# Mutating a nanobody against a phage head-tail joining protein domain

The target is a phage head-tail joining protein domain-containing protein from Aureliella helgolandensis.

Target sequence: MPNAPALTLQKLLWRTLLKTRGVLVTYKATGFLIAELKVVFTRPGEDQVDMSDNFSLVSKQWDVLIDPATLVNPAGTPIEPELGHAITKIDGTVYRVQSGDGSRNCWRWSDGLQTWRRTHTVID

Starting nanobody, numbered sequentially: DVQLVESGGGLVQPGGSLRLSCAASGRTSSSYAFGWFRQAPGKAREFVVAITGSGFILDAVSLEGRFTISRDNAKNTVYLQINSLRPEDTAVYYCASVPSGASALSDDPNYFDYWGQGTLVTVSS

Here is the predicted structure of the unmutated complex.
Amino acid sequence: MPNAPALTLQKLLWRTLLKTRGVLVTYKATGFLIAELKVVFTRPGEDQVDMSDNFSLVSKQWDVLIDPATLVNPAGTPIEPELGHAITKIDGTVYRVQSGDGSRNCWRWSDGLQTWRRTHTVID
Amino acid sequence: DVQLVESGGGLVQPGGSLRLSCAASGRTSSSYAFGWFRQAPGKAREFVVAITGSGFILDAVSLEGRFTISRDNAKNTVYLQINSLRPEDTAVYYCASVPSGASALSDDPNYFDYWGQGTLVTVSS
Repeated sequence: MPNAPALTLQKLLWRTLLKTRGVLVTYKATGFLIAELKVVFTRPGEDQVDMSDNFSLVSKQWDVLIDPATLVNPAGTPIEPELGHAITKIDGTVYRVQSGDGSRNCWRWSDGLQTWRRTHTVID
Repeated sequence: DVQLVESGGGLVQPGGSLRLSCAASGRTSSSYAFGWFRQAPGKAREFVVAITGSGFILDAVSLEGRFTISRDNAKNTVYLQINSLRPEDTAVYYCASVPSGASALSDDPNYFDYWGQGTLVTVSS
């Protein structure tokens, strides 16, 4: 296996997640859209608190894992997830990008190598 | 290599509806994206709505869903349905197209390669 920093365990994990759990979506941003973008949906497990078994606040919350290299506008300029952006599955379910807890960030990096953007969303 | 011809413009009263057509000819394809822009006198050209070759739609949020795009690939024609017309909708409406628009869209006029001559819509009481 290559042992260079550019092919880390996180990049291998990402490739595996995309292959096994990747879902095609339409990403709608201000002024443009990107159809057939492949992303991974997951629960915000690291943000869940161990409060109560019947605590259901995260049931509509989803994190969407997005390769930064694929989230580019049609002119080829990289963009970041922002409030007002929306992610739509083929079945029509809309996931709206949200800030995490009233903070300014709608997403965070997966790791120090910036392998994917973990984008916070809520089902519309 | 692509010619776009708009039609259907005219004089309408506020609250009325109008359907514009854009007939495409030449080297066109079902993978081309099409868009509608408008330009009121003395104003910059404004994005209205666009559709990818795959059928995905990008609309201008400020227009409150009153503008609906559709396409008929068999006729190489794109339509703009305008409902609840207002005097501020008075403008020349332009059809535009881009070959690389199968699955992506932008509201930037520079994204579009081909343009029609426009059709005038006048809304007056």

All the effects described here are computed from the interfaces of predicted structures, and none is measured.

## L58→I + Y111→A

The nanobody's L58, in CDR2, rests against target F32, while its Y111, in CDR3, lies on target P74. Changing both is predicted to weaken binding sharply, and no reliable complex emerges. Alanine removes a ring well suited to stacking on proline, though the altered branching at 58 may also matter.

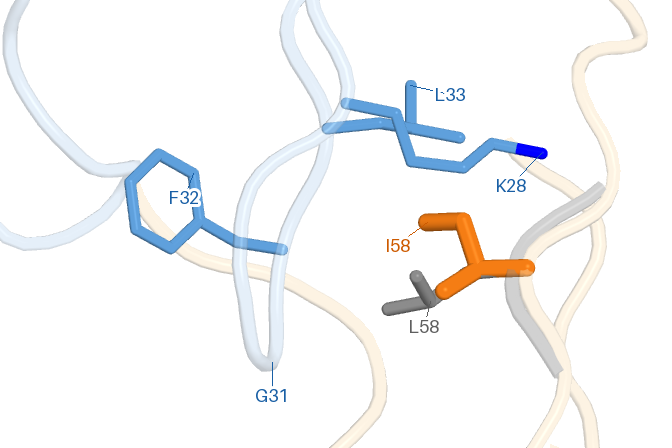
L58→I overlaid on the baseline pose near target F32 and L33, with the old side chain gray, the new one orange and target residues blue. Here and below, any dashes link polar atoms that lie close in one sampled model; the description keeps to bonds found in a majority of the models.

## S106→N + Y111→N

In CDR3, S106 and Y111 both contact target P74. Predicted affinity decreases steeply with two asparagines, and the binding pose becomes uncertain. Polar amides are probably poor partners for proline's nonpolar ring.

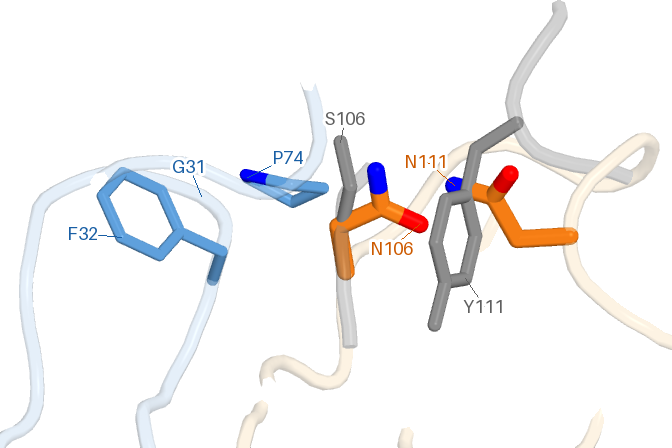
S106→N + Y111→N beside target G31, F32 and P74.

## S106→L + Y111→V

The same two neighbors of target P74 now become aliphatic. This is predicted to impair binding severely, again without a dependable pose. Hydrophobicity alone seems insufficient here: leucine may crowd the serine's space, and valine lacks tyrosine's flat face.

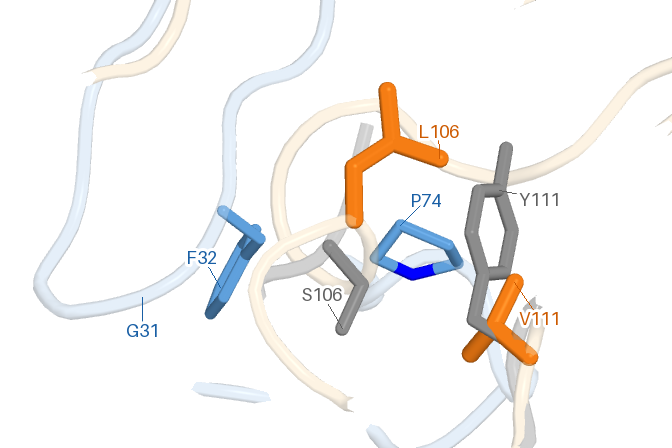
S106→L + Y111→V overlaid on the baseline pose near target F32 and P74.

## S103→N + L105→Y + S106→L

In CDR3, S103 and L105 form main-chain hydrogen bonds with target A35 and L33, respectively, while S106 meets target P74. The result is a large decrease in predicted affinity. The nanobody cannot be placed with confidence, perhaps because three larger side chains keep the backbones from pairing.

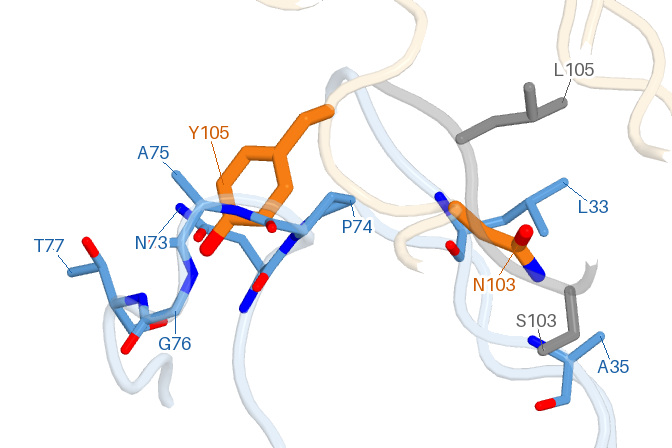
S103→N + L105→Y overlaid on the baseline pose near target L33, A35 and P74.

## S103→R + A104→I

S103 sits against target A35 and bonds to its backbone, while A104 only grazes target L33 and P74. This pair is predicted to strengthen binding and becomes the baseline.

R103 keeps the backbone bond and reaches target I34, and I104 nestles against target F32, I34 and P74. Isoleucine plausibly fills a hydrophobic space that alanine leaves open, with arginine's long stem adding contact alongside it.

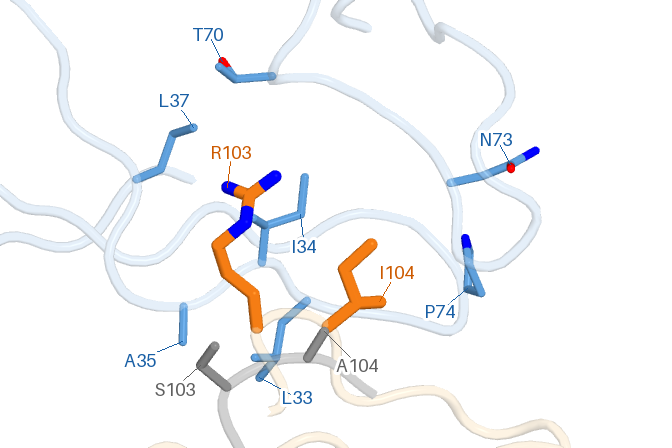
S103→R + A104→I among target L33, I34, A35 and P74.

## S54→D + I57→P

In CDR2, S54 has no lasting contact with the target, and I57 hydrogen-bonds through its backbone to target K28. Predicted affinity is essentially unchanged, so neither mutation is kept.

P57 preserves the bond, which suggests that it does not need the isoleucine side chain. D54 lands near the similarly charged target E36, with no evident net cost for the pair.

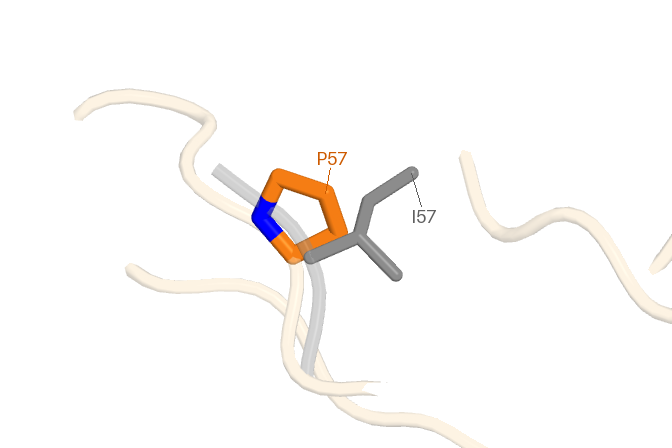
Close-up of I57→P, with no target residue near enough to be drawn.

## L58→W + I104→W

In the baseline, L58 touches target G31, F32 and L33, and I104 touches target F32, I34 and P74. Two tryptophans are predicted to weaken binding greatly. No trustworthy pose remains, so at least one site probably lacks room for an indole.

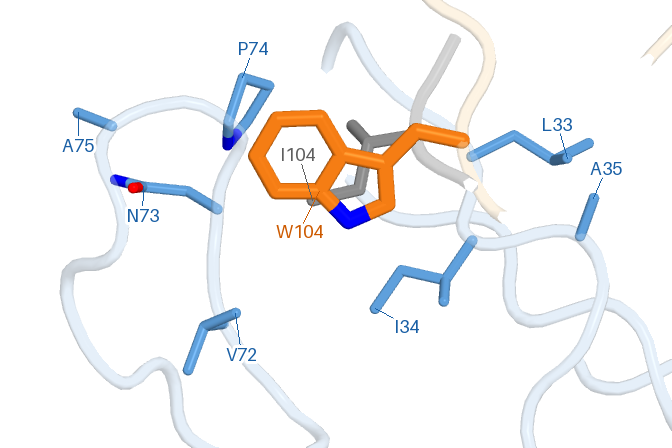
I104→W near target L33, I34 and P74.

## R103→K + L105→E + S106→G

R103 and L105 pair with the target backbone at A35 and L33, and S106 contacts target P74. Predicted affinity decreases heavily, leaving the docking uncertain. Glutamate puts a charge where leucine meets target L33, and glycine may loosen the loop. The lysine's share cannot be separated out.

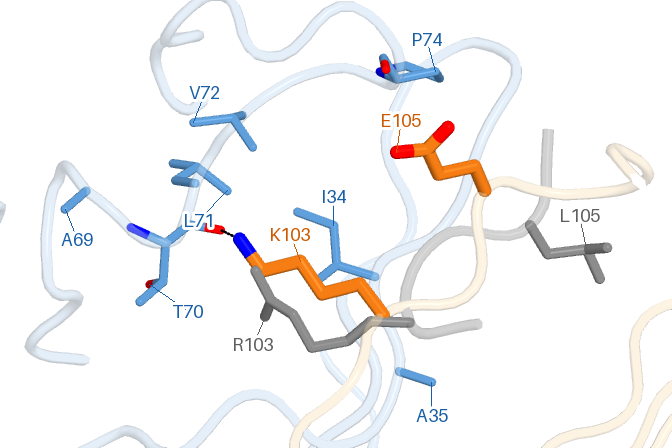
R103→K + L105→E near target I34, A35 and P74.

## L58→S + L105→G + Y111→P

L58 covers target G31 through L33, L105 lies along target L33, and Y111 meets target P74. The variant is predicted to impair binding drastically and yields no credible complex. Losing three large side chains likely strips away too much nonpolar contact.

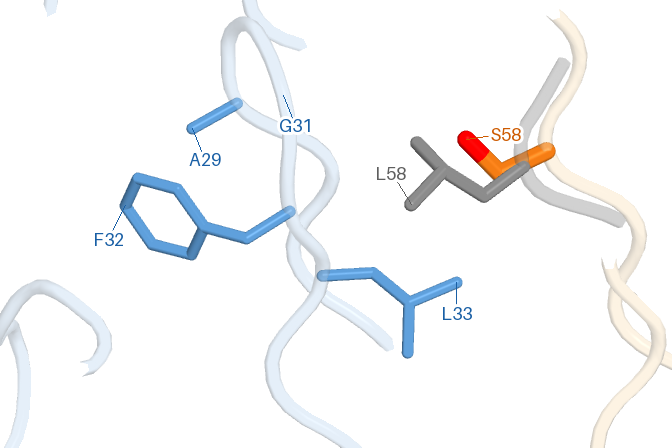
L58→S overlaid on the baseline pose near target G31, F32 and L33.

## R103→A + D107→V

R103 leans on target I34 and bonds to target A35, while D107, also in CDR3, makes a main-chain hydrogen bond with target G31. Here predicted affinity decreases, and the baseline stands.

Both backbone bonds survive and V107 still touches target G31, but A103 no longer reaches target I34. That hints at a useful role for arginine's length, although losing the aspartate could contribute.

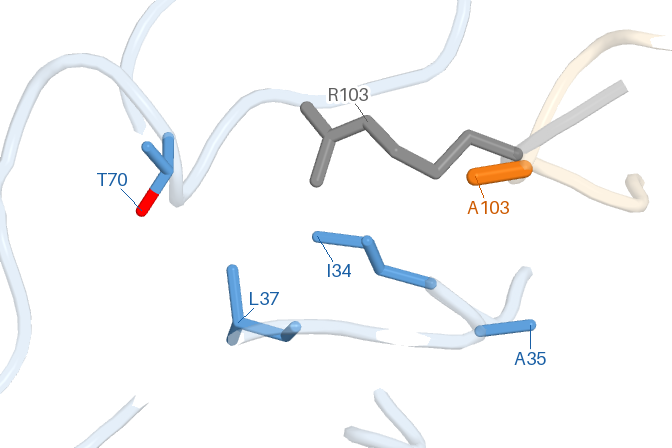
R103→A beside target I34 and A35.

## L58→E + Y111→W

L58 spans target G31, F32 and L33, and Y111 rests on target P74. Together these mutations are predicted to weaken binding substantially.

E58 forms a salt bridge with target K28 and still touches L33, and W111 stays on target P74. However, position 58 loses target G31 and F32, I104 loses target F32, and D107 no longer sits snugly against target G31. An exposed salt bridge seems poor compensation for that packing.

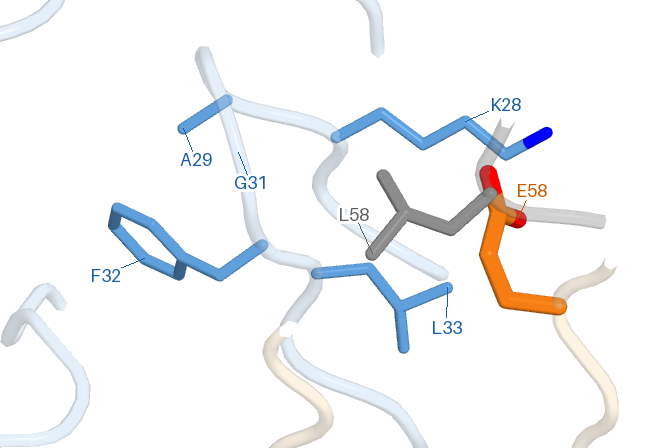
L58→E near target K28, G31, F32 and L33.

## D107→Y + Y111→N

D107 bonds to the backbone of target G31, and Y111 contacts target P74. A steep decrease in predicted affinity follows, with no well-defined pose. Losing the ring at 111 is a likely cause, and a bulky tyrosine at 107 may add to it.

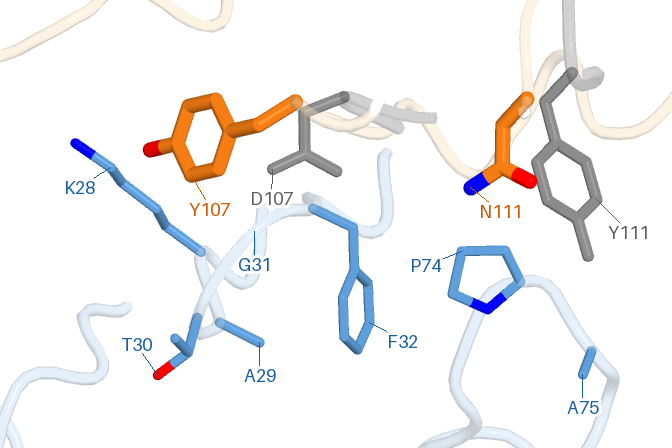
D107→Y + Y111→N near target G31, F32 and P74.

## I104→K + Y111→R

I104 sits among target F32, I34 and P74, and Y111 also touches that proline. The two positive charges are predicted to impair binding badly.

Of the three target contacts at 104, lysine retains only I34. R111 stays against target P74 and hydrogen-bonds to its backbone, and R103 gains a bond to the backbone of target A35. The added bonds apparently cannot offset placing charges on a hydrophobic patch.

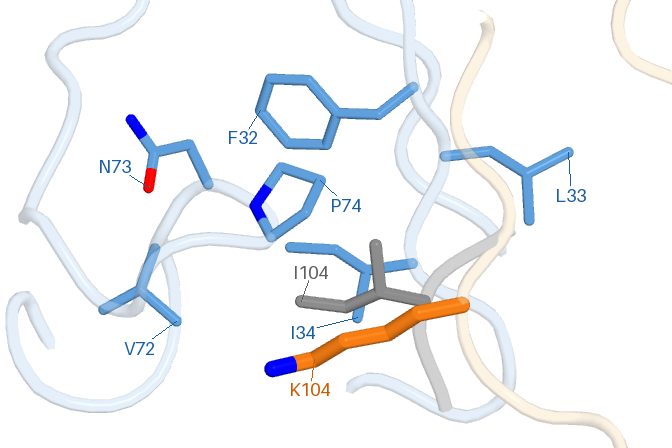
I104→K among target F32, I34 and P74.

## F56→H + S106→T + Y111→F

F56, in CDR2, touches target T26, while S106 and Y111 adjoin target P74. These fairly conservative mutations are predicted to weaken binding.

All three contacts persist, and new hydrogen bonds link H56 to target T26 and T106 to the backbone of target G31. The contacts don't explain the loss.

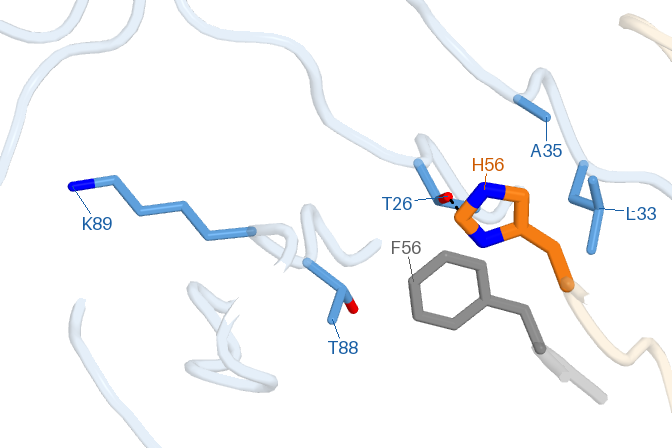
F56→H near target T26, L33 and A35.

## S54→D + F56→P

S54 makes no consistent target contact, and F56 rests on target T26. Predicted affinity increases, and both mutations join the baseline.

P56 touches target L33 as well as T26, while D54 again sits near the negative charge of target E36. Since S54→D appeared earlier in a neutral pair, proline is the likelier contributor, perhaps by fitting compactly and stiffening CDR2. No variant tests it alone.

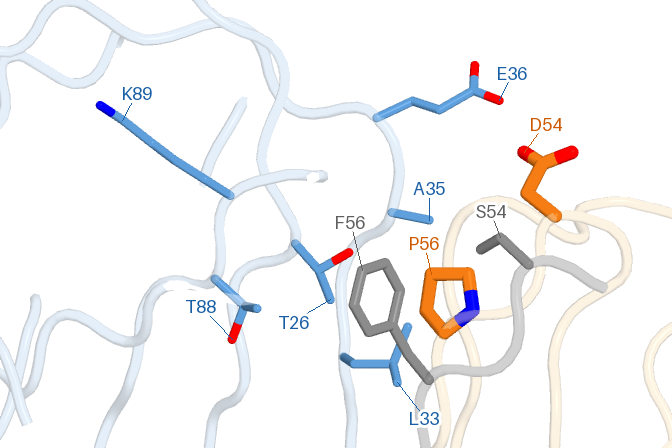
S54→D + F56→P near target T26, L33 and E36.

## P56→Y + Y111→D

P56 lies against target T26 and L33, and Y111 against target P74. Replacing them is predicted to impair binding considerably.

Y56 shifts to target A35 and E36, and D111 hardly reaches target P74. Giving up established packing in both loops probably accounts for the drop.

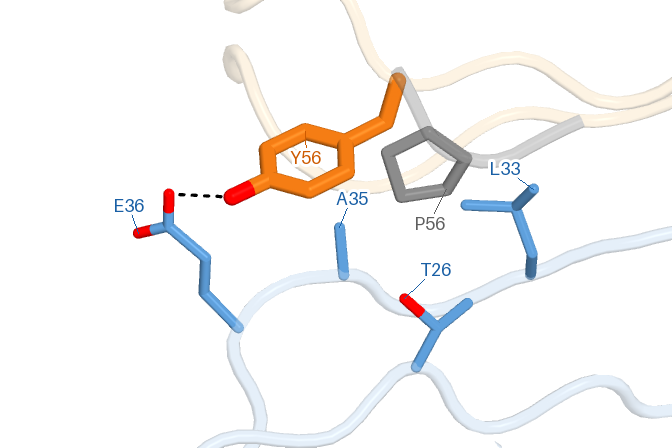
P56→Y near target T26, L33, A35 and E36.

## T52→L + D54→E + A102→R

In CDR2, T52 just brushes target L33 and D54 lies near target E36. A102, in CDR3, has no persistent target contact. The trio is predicted to improve binding and is carried forward.

L52 only skims target L33 and A35, and neither E54 nor R102 engages the target steadily. Position 54 no longer sits close to target E36, which may relieve repulsion, but the contacts explain little else.

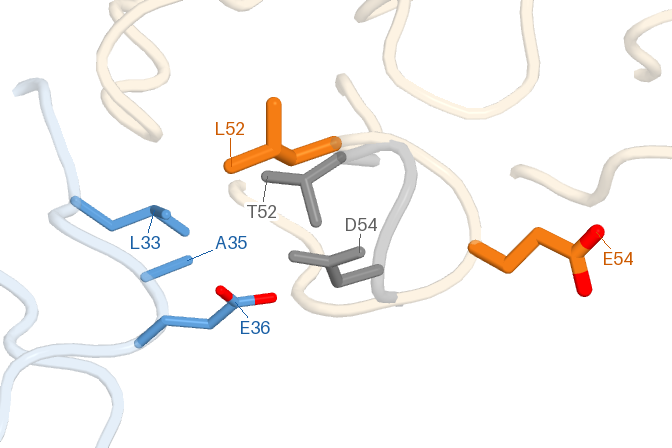
T52→L + D54→E near target L33, A35 and E36.

## R103→K + L105→R + S106→R

R103 now touches target A35 and E36, L105 pairs with target L33, and S106 meets target P74. Predicted affinity decreases sharply, and no convincing pose is found. Long, charged side chains at 105 and 106 probably suit these nonpolar neighbors poorly.

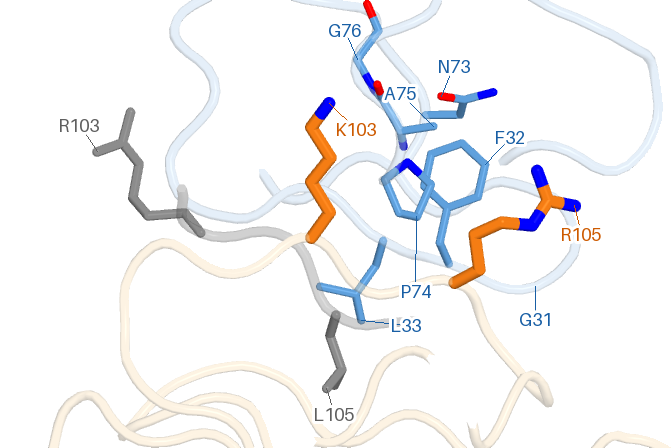
R103→K + L105→R overlaid on the baseline pose near target L33, P74 and A75.

## What the predictions favor

The best design carries T52→L + S54→E + F56→P + A102→R + S103→R + A104→I. Its interface is modelled with confidence, and its predicted affinity is far higher than the starting nanobody's.

Final sequence: DVQLVESGGGLVQPGGSLRLSCAASGRTSSSYAFGWFRQAPGKAREFVVAILGEGPILDAVSLEGRFTISRDNAKNTVYLQINSLRPEDTAVYYCASVPSGRRILSDDPNYFDYWGQGTLVTVSS

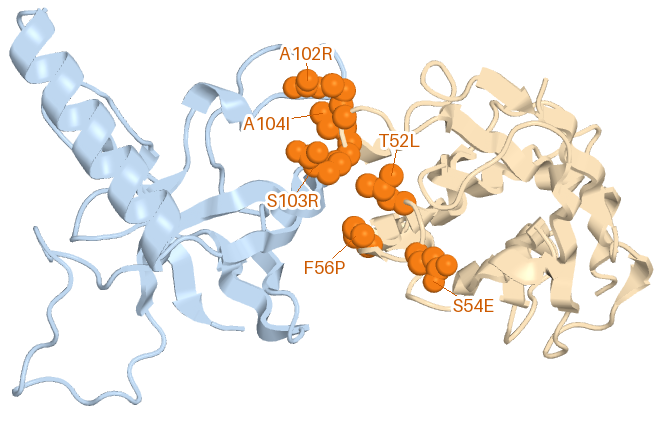
The final complex, with the target pale blue, the nanobody pale orange and side chains that differ from the start as orange spheres.

The predictions favor a CDR3 whose backbone at 103, 105 and 107 pairs with target A35, L33 and G31. Along that stretch they prefer a long arginine at 103, a medium-sized hydrophobe such as isoleucine at 104 against target I34 and P74, leucine at 105 and aspartate at 107. A small serine at 106 and tyrosine at 111 complete the contact with target P74. In CDR2, they favor a compact proline at 56 against target T26, L33 and A35, and leucine at 58 over target F32 and L33.

Every variant that changes 58, 105, 106 or 111 is predicted to weaken binding, although each carries several mutations, so individual blame is uncertain. The predictions argue against charges on the hydrophobic contacts, tryptophan-sized bulk at 58 or 104, and trading close nonpolar packing for extra hydrogen bonds or a salt bridge.